The starting design is an antibody Fv directed at an SseB family protein from Nocardioides, or possibly one domain of that protein.

Target sequence: MIRDNAVLRSEIQLVHAGVADGESLVESLRRSELLVPSAADGAPLTTELDGVLWVLAFTSEQALAVYADARGAVTRSTYFLTLPGSLLQDVALPALGRPGGIAVDLGSAFPMLFPAAEPVVEAVA

Starting design: VH: EVQLVESGGGLVQPGGSLRLSCAASGFTFNVYSEHWVRQAPGKGLEWVASIILGSGSTYYADSVKGRFTISADTSKNTAYLQMNSLRAEDTAVYYCARTLIGYQYRRDYWGQGTLVTVSS VL: DIQMTQSPSSLSASVGDRVTITCRASQSISNYLAWYQQKPGKAPKLLIYSASRLQSGVPSRFSGSRSGTDFTLTISSLQPEDFATYYCQQHRSNPRTFGQGTKVEIK

A model of the two together, with the target as the first chain:
């Protein structure tokens, strides 16, 4: 993995240690090369949590393996792409057609959720 | 849907111990932090302790550090607050809460609260 | 530790009034500020997170704003169900801290 991915992991661990996220956290996500389980047609695998559709992304093969073991989610049809976080934010999330985000290292000791930059606001907002 | 239920409150003498439980249901991943927040009668809200469910990391308010221990048993979907060396000023309603761990994103889930009274 | 100074401690208002509650942080907390509503005997309810973002299901008459370390909760037209105590909370760093609360009472 690239050094920017290590920076992302380090910053997420600070959030877990009770330090609020730094403003550089989204930039670190955008520069990180993430492992993205995807369907045969190239669509990233997602999970729904709290009404939001979360694109699955992993900072390491170990983190991916932890998720796959816990969920039994890996199939013969699943592709493992390495994609920059910026591609996920700028292309994958808009393509969902509904409220979305990126779930990094879900199922691991240091997961983090990154909602789309402008979540859908209630009408009359 | 999702639910948090506190239990274990009651009357205890100063110097005594109690263990509070926060039973969770409807939660599917370890993307939450679990918190205990207390409210003394007629007073405001005070954060007491937190645990990060994924990593197990724990944090405490200075007023309870060394006396209270927060823990979680993920196989039972339950978090705990062990309270030792209780003092009169620990008298409060204790709420458990869960918050998603996200970048500038909050979603809170709260229990109903359980009353702890420390009195001789 | 980051101290949250909330004002006023109480206020009386009529249905339809515009109500403003403020919190001041003792140091920069960026936008890591939440507003809670609490009714007697009930758990707090999150109204606003990230200083200005409404939680799902919260009426649009509630709004939040930030100017430096000063934060404001505004209710544009007070309704009968809005009589409650309101708290701000910073979550920039541990220990997480609440303001002292503002009790909004019927006039």
């Amino acid at each position: 993995m690239i050094r920017d991915n290590a920076v992302l992991r380090s910053e997420i661990q600070l959030v877990h240690a009770g330090v609020a996220d730094g403003e550089s956290l989204v930039e670190s996500l955008r520069r990180s090369e993430l492992l993205v389980p995807s369907a045969a047609d190239g669509a990233p695998l997602t999970t729904e949590l709290d009404g939001v559709l979360w694109v699955l992304a992993f900072t390491s093969e170990q983190a991916l393996a932890v998720y796959a073991d816990a969920r039994g989610a890996v199939t013969r049809s699943t592709y493992f792409l390495t994609l920059p976080g910026s591609l996920l934010q700028d292309v994958a999330l808009p393509a969902l057609g509904r409220p979305g985000g990126i779930a990094v290292d879900l199922g691991s000791a240091f997961p983090m959720l990154f909602p789309a930059a402008e979540p859908v606001v209630e009408a009359v907002a | 849907e999702v639910q948090l239920v506190e239990s274990g409150g009651g009357l205890v003498q100063p110097g005594g111990s109690l263990r509070l439980s926060c039973a969770a249901s409807g939660f599917t991943f370890n993307v939450y932090s679990e918190h205990w927040v207390r409210q003394a009668p007629g007073k405001g809200l005070e954060w007491v302790a937190s645990i990060i469910l994924g990593s197990g990391s724990t944090y405490y308010a200075d007023s309870v550090k060394g006396r209270f221990t927060i823990s979680a048993d993920t196989s039972k979907n339950t978090a705990y607050l062990q309270m030792n060396s209780l003092r009169a000023e620990d008298t409060a309603v204790y709420y458990c809460a869960r918050t998603l761990i996200g970048y500038q994103y909050r979603r809170d889930y709260w229990g109903q609260g359980t009353l702890v009274t420390v009195s001789s | 530790d980051i101290q949250m100074t909330q004002s006023p401690s109480s206020l009386s208002a009529s249905v339809g009034d515009r109500v403003t509650i403020t919190c001041r942080a003792s140091q920069s907390i960026s936008n890591y500020l939440a507003w809670y509503q609490q009714k007697p005997g009930k758990a707090p309810k999150l109204l606003i997170y990230s200083a200005s973002r409404l939680q799902s299901g919260v009426p649009s008459r509630f709004s939040g704003s930030r100017s430096g370390t000063d934060f404001t909760l505004t209710i544009s037209s007070l309704q009968p169900e809005d009589f409650a105590t309101y708290y701000c909370q910073q979550h920039r760093s541990n220990p997480r801290t609440f303001g002292q609360g503002t009790k909004v009472e019927i006039k």

All structures and outcomes here are computed predictions, and none is a laboratory measurement. Numbering runs sequentially along each chain. Binder residues are marked HC (heavy chain) or LC (light chain), and unmarked residues belong to the target.

CDR-H3 lies along a target strand, where HC I101 and HC Y103 form backbone hydrogen bonds with L113. Their side chains rest on H16 and on L25, V26 and F114, respectively. HC L100, HC R107 and HC Y109 gather around D50. In CDR-H2, HC S55 bonds to the A109 backbone and HC Y59 to that of H16 and A17. CDR-H1 covers L106, while LC Y32 meets the loop at D21.

## Mutant 1: HC I52A + HC G102S

This mutant is predicted to hold the target more strongly than the starting design. In CDR-H2, the smaller HC A52 gives up most of the isoleucine's contact with H16. In CDR-H3, HC S102 settles against L113, which the glycine only grazes. HC F27 gains R71 and HC Y105 loses W54. Neither replacement can be credited alone, and both enter the working design.

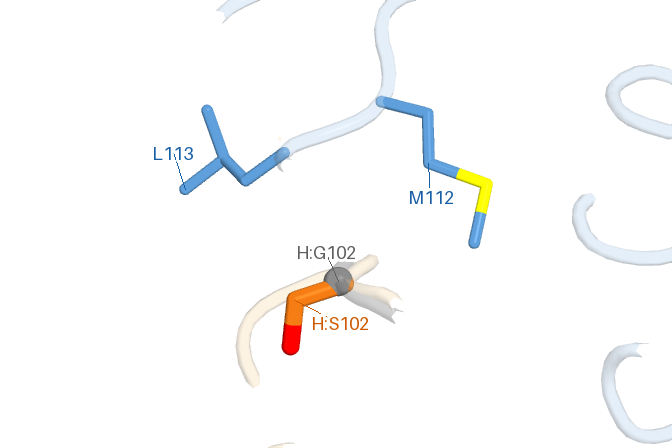
HC G102S beside M112 and L113, with the old residue gray, the new one orange and target residues blue. In every panel, a dashed line is a polar contact in that particular model; the discussion ignores those that don't recur across predictions.

## Mutant 2: HC I101M + LC N94L

Relative to the working design, predicted binding deteriorates sharply. HC M101 still touches H16 but loses the backbone bond to L113, and LC L94 in CDR-L3 loses the asparagine's faint contact with G18. Hydrogen bonds to A17 and D21 also disappear. A flexible methionine may brace the strand pairing less well than a β-branched isoleucine. The pair is dropped.

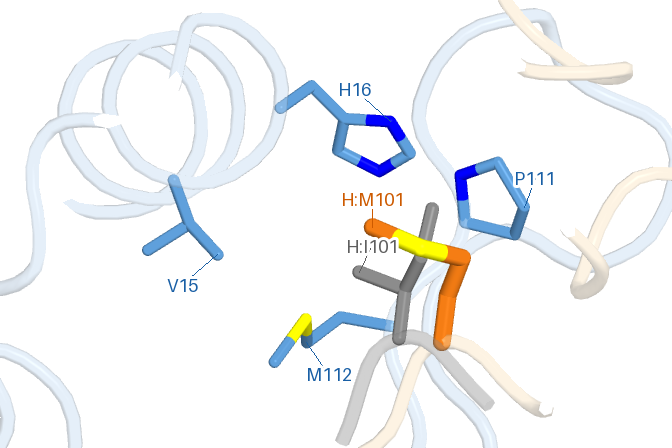
HC I101M with V15, H16, P111 and M112.

## Mutant 3: HC I101M + HC Y105Q

The predicted outlook for binding is strongly negative. HC M101 keeps both H16 and the L113 bond this time, and HC Q105 still meets P115, so the direct contacts explain little. Elsewhere, HC Y32 gains a bond to D50, but HC Y59 loses its bond to A17, HC S102 leaves L113 and HC Y103 leaves D21. Neither replacement is kept.

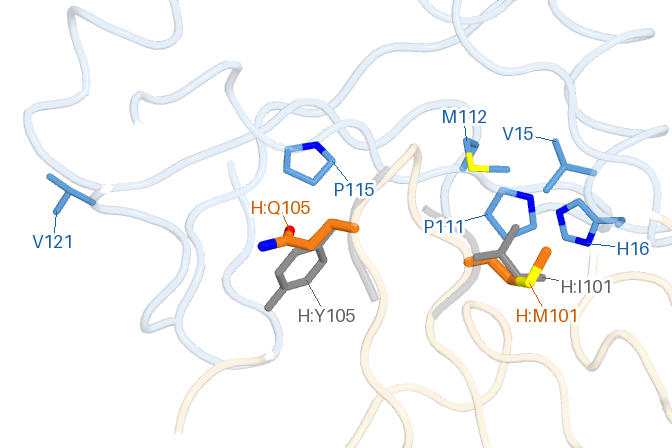
HC I101M + HC Y105Q with V15, H16, P111, M112, P115 and V121.

## Mutant 4: HC I101M + HC Y103P

The model indicates that this pair weakens the interface. HC M101 retains the isoleucine's contacts. HC P103 touches G22, L25 and M112 but gives up D21, V26, F114 and the backbone bond to L113, consistent with proline's small ring and missing amide hydrogen. New bonds from HC S102 to L113 and from LC Y32 to G22 apparently do not compensate, and the hydrogen bonds to D21 are lost. The working design stands.

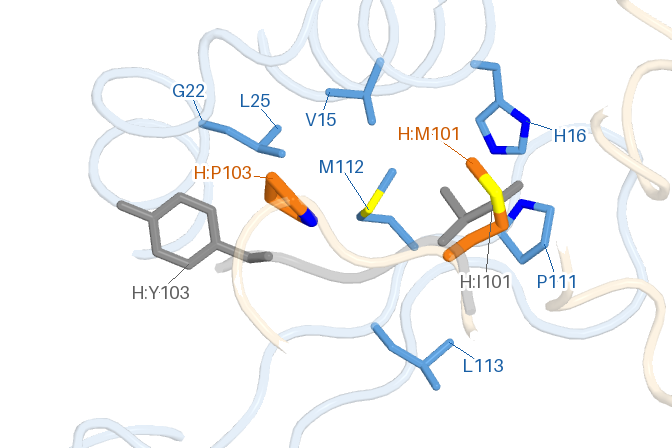
HC I101M + HC Y103P near H16, G22, L25, M112 and L113.

## Mutant 5: HC F29M + HC S55T + HC Y59R + HC Y103S

These replacements greatly lower predicted affinity. The mutant cannot be placed reliably, so its new contacts are unknown. Three aromatic rings go at once: HC F29 from T47, R71 and L106, HC Y59 from A17, and HC Y103 from L25, V26 and F114. Serine probably covers too little of that last, nonpolar patch, and HC T55 adds a branch where the backbone meets A109. None is retained.

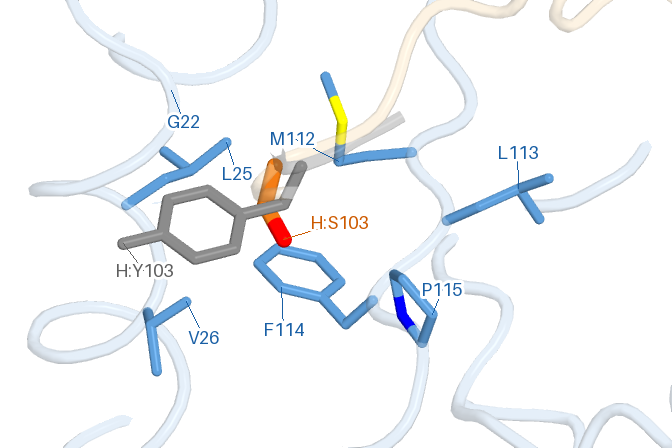
HC Y103S near L25, V26, L113 and F114.

## Mutant 6: HC Q104L + LC Y32W

The binder's modelled hold is much weaker. In the working design, HC Q104 bonds to D21 through its backbone, and LC Y32 bonds to both the backbone and side chain of D21. HC L104 makes no lasting contact, and LC W32, larger and without a hydroxyl, only brushes D21. This acidic loop position seems to favor well-placed polar partners over hydrophobic bulk. Both replacements are discarded.

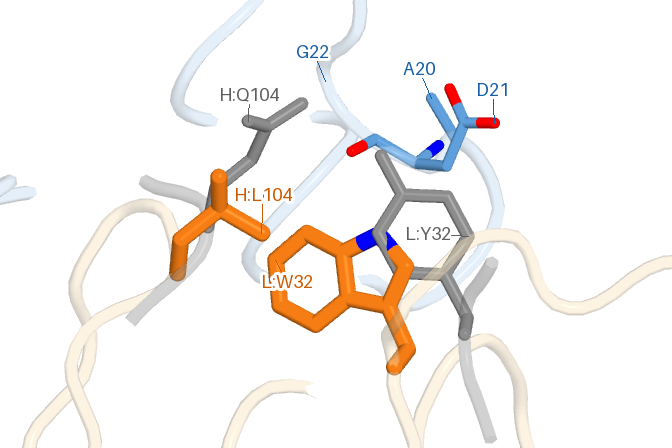
HC Q104L + LC Y32W beside A20, D21 and G22.

## Mutant 7: HC F27R + HC I101S + HC Y105F + LC R53A

Predicted binding falls far below the working design, and no dependable placement emerges. HC R27 puts a positive charge where phenylalanine rests on R71, and HC S101 removes the hydrophobic side chain lying on H16. Either could be costly. HC F105 preserves the ring that meets P115, and LC R53 has no stable contact to lose. The set is dropped.

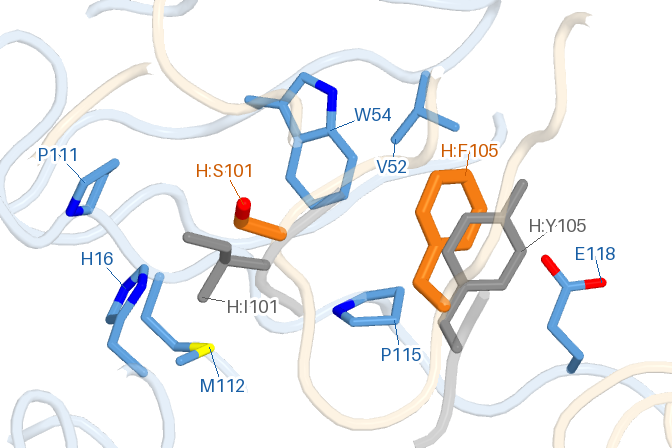
HC I101S + HC Y105F near H16, W54, M112 and P115.

## Mutant 8: HC L100R + HC Y103W

The computed outlook is very unfavorable, with the binder's position unresolved. HC L100 lies against L113, where a charged arginine may fit poorly despite the nearby D50. Tryptophan keeps HC position 103 aromatic but may be too large for the tyrosine's site among L25, V26 and F114. Neither goes forward.

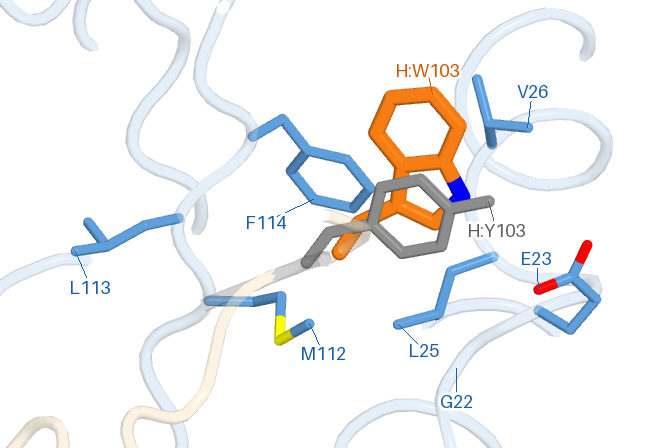
HC Y103W near L25, V26, L113 and F114.

## Mutant 9: HC F27S + HC Y32W + HC I101L + HC Y103W

The model points to a much weaker interface and offers no trustworthy arrangement. HC S27 removes the ring on R71, HC W32 enlarges a residue at the fringe of L49 and D50, and HC L101 shifts the branch point beside H16. Since HC Y103W also appears in mutant 8, it is a plausible contributor, although it is not isolated. The working design is unchanged.

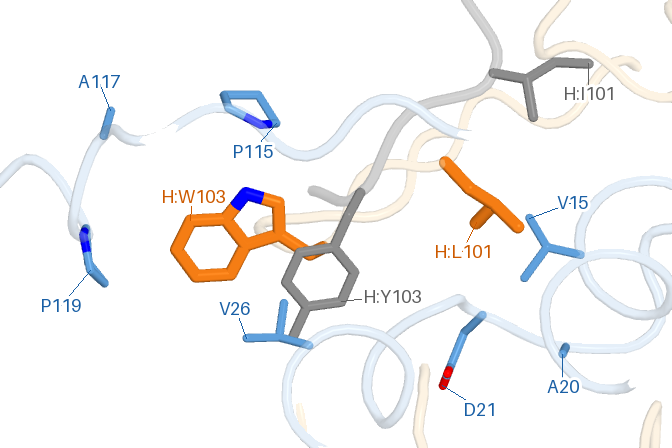
HC I101L + HC Y103W with V15, A20, D21, V26 and P115.

## Mutant 10: HC S102G + HC Q104R + HC R107N + LC R96S

Expected affinity drops steeply. HC G102 only skims L113, and HC R104 loses the bond to D21 despite its complementary charge. HC N107 gains a hydrogen bond to D50, while LC position 96 stays off the target. The bonds from HC I101 to L113 and from HC Y59 to A17 also go, suggesting a broader shift that outweighs the gain at D50. The set is not kept.

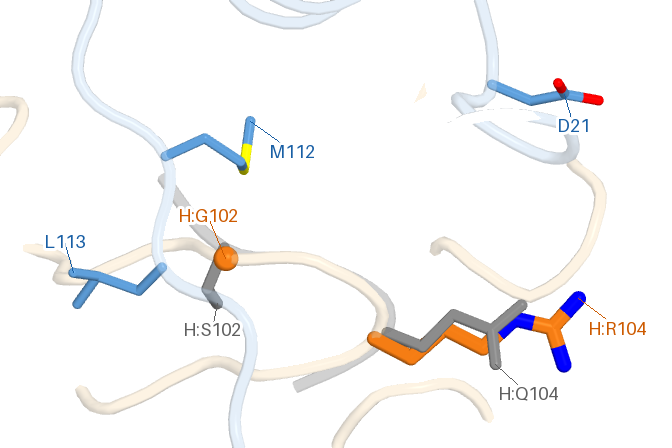
HC S102G + HC Q104R with D21, M112 and L113.

## Mutant 11: HC G54I + HC Y59F + HC Y103N + LC H91W

The predicted hold is far weaker, and the docking is too uncertain to yield contacts. HC F59 lacks the hydroxyl that bonds to the A17 backbone, and HC N103 offers a small polar group to a nonpolar patch. HC I54 and LC W91 add bulk at positions that lightly touch S108 and A109, and A20, respectively. All are discarded.

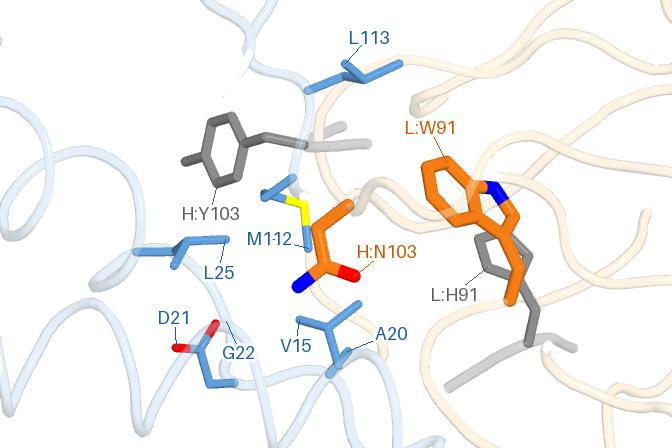
HC Y103N + LC H91W near A20, D21, G22, L25 and L113.

## Mutant 12: HC I101G + HC S102G + HC R107F + LC R96F

Modelled binding deteriorates severely, leaving no credible placement. Adjacent glycines strip the side chains from H16 and L113 and probably loosen the segment that pairs with the target strand. HC F107 removes a positive charge near D50, and LC F96 alters a position with no persistent contact. The working design stands.

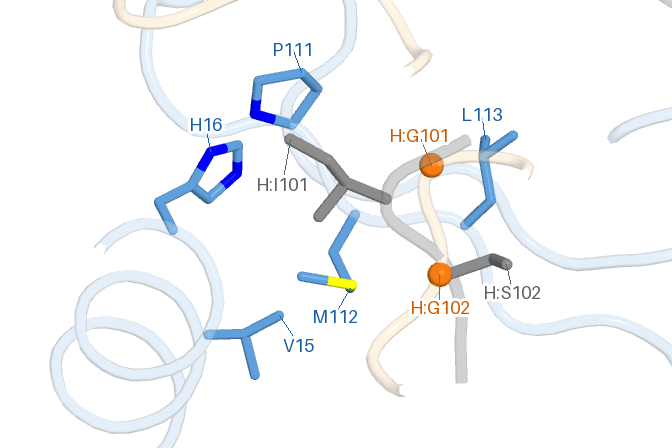
HC I101G + HC S102G with V15, H16, P111, M112 and L113.

## Mutant 13: HC F29H + HC S55R + HC Y59P + HC Y103I

The predicted outlook is markedly negative, and the complex is poorly defined. HC H29 puts a more polar ring by L106, and HC R55 brings a long, charged side chain to A109 and F110. HC P59 cannot supply the tyrosine's bond to A17. HC I103 is hydrophobic but may lack the reach to span L25, V26 and F114. None is carried forward.

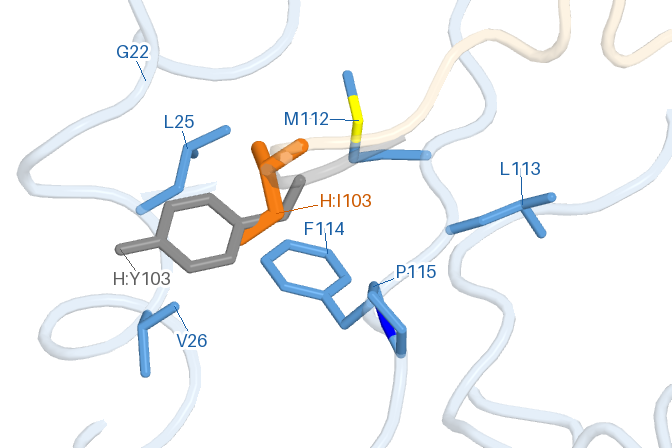
HC Y103I near L25, V26, L113 and F114.

## Mutant 14: HC F29G + HC N30D + HC S57L + HC S102G

The model indicates a stronger interface. HC L57 in CDR-H2 lies against H16 and A17, where serine only grazes H16, and HC Y105 regains W54. CDR-H1 gives up contacts: HC G29 keeps only a trace of R71, HC D30 loses G107 and the bond to S108, and HC F27 leaves R71. HC G102 eases away from L113.

The leucine's added nonpolar contact is a plausible source of the gain, though it is not tested alone. All four replacements enter the working design, returning HC position 102 to glycine.

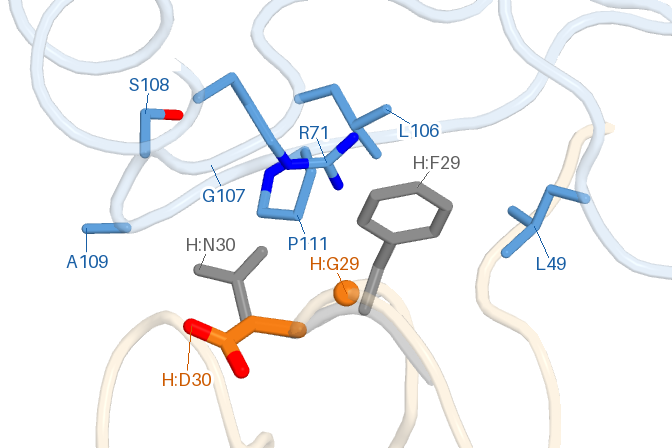
HC F29G + HC N30D near R71, L106, G107, S108 and P111.

## Mutant 15: HC A52Y + HC G54P + HC S55G + HC Q104L

Predicted affinity is much lower, and no reliable binding geometry results. HC Y52 may crowd H16, while HC P54 and HC G55 could reshape the turn that bonds to A109 and touches F110. HC L104 removes the amide that, in the working design, adds a side-chain bond to D21. The set is dropped.

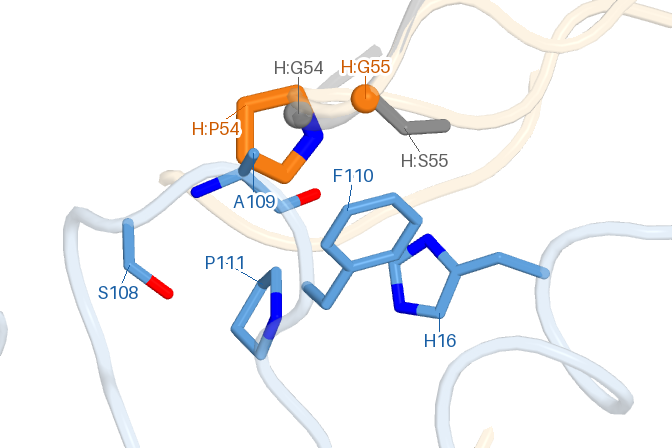
HC G54P + HC S55G, laid onto the working design's pose, with H16, S108, A109, F110 and P111.

## Resulting design

The best design is mutant 14, which differs from the start by HC F29G + HC N30D + HC I52A + HC S57L. It is predicted to bind far better than the starting design, with moderate confidence in the modelled interface.

Final design: VH: EVQLVESGGGLVQPGGSLRLSCAASGFTGDVYSEHWVRQAPGKGLEWVASIALGSGLTYYADSVKGRFTISADTSKNTAYLQMNSLRAEDTAVYYCARTLIGYQYRRDYWGQGTLVTVSS VL: DIQMTQSPSSLSASVGDRVTITCRASQSISNYLAWYQQKPGKAPKLLIYSASRLQSGVPSRFSGSRSGTDFTLTISSLQPEDFATYYCQQHRSNPRTFGQGTKVEIK

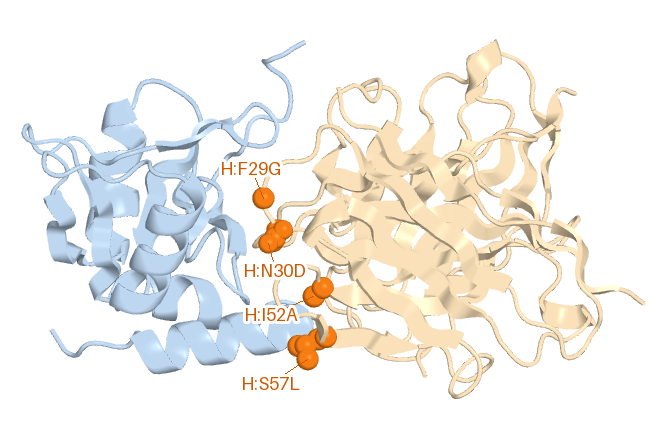
The final complex, with the target pale blue, the binder pale orange and side chains that differ from the start as orange spheres.

## What the predictions favor

The predictions favor a CDR-H3 that pairs with the L113 backbone, with isoleucine at HC 101 against H16 and tyrosine at HC 103 across L25, V26 and F114. Every mutant altering either residue fares worse, although each also carries other replacements. HC V31, HC L100 and HC Y105 add nonpolar cover around L113.

The acidic residues are best met by polar partners: HC Q104 and LC Y32 at D21, and HC R107, which forms a salt bridge, and HC Y109 at D50. In CDR-H2, the favored combination is a small residue at HC 52, serine at HC 55 by A109, leucine at HC 57 on H16 and A17, and tyrosine at HC 59 bonding to their backbone.

The phenylalanine at HC 29, the asparagine at HC 30 and the serine at HC 102 appear dispensable. The changes to avoid are those that disturb the L113 pairing, resize HC Y103, remove the hydrogen-bonding groups at D21 or A17, or remodel the CDR-H2 turn.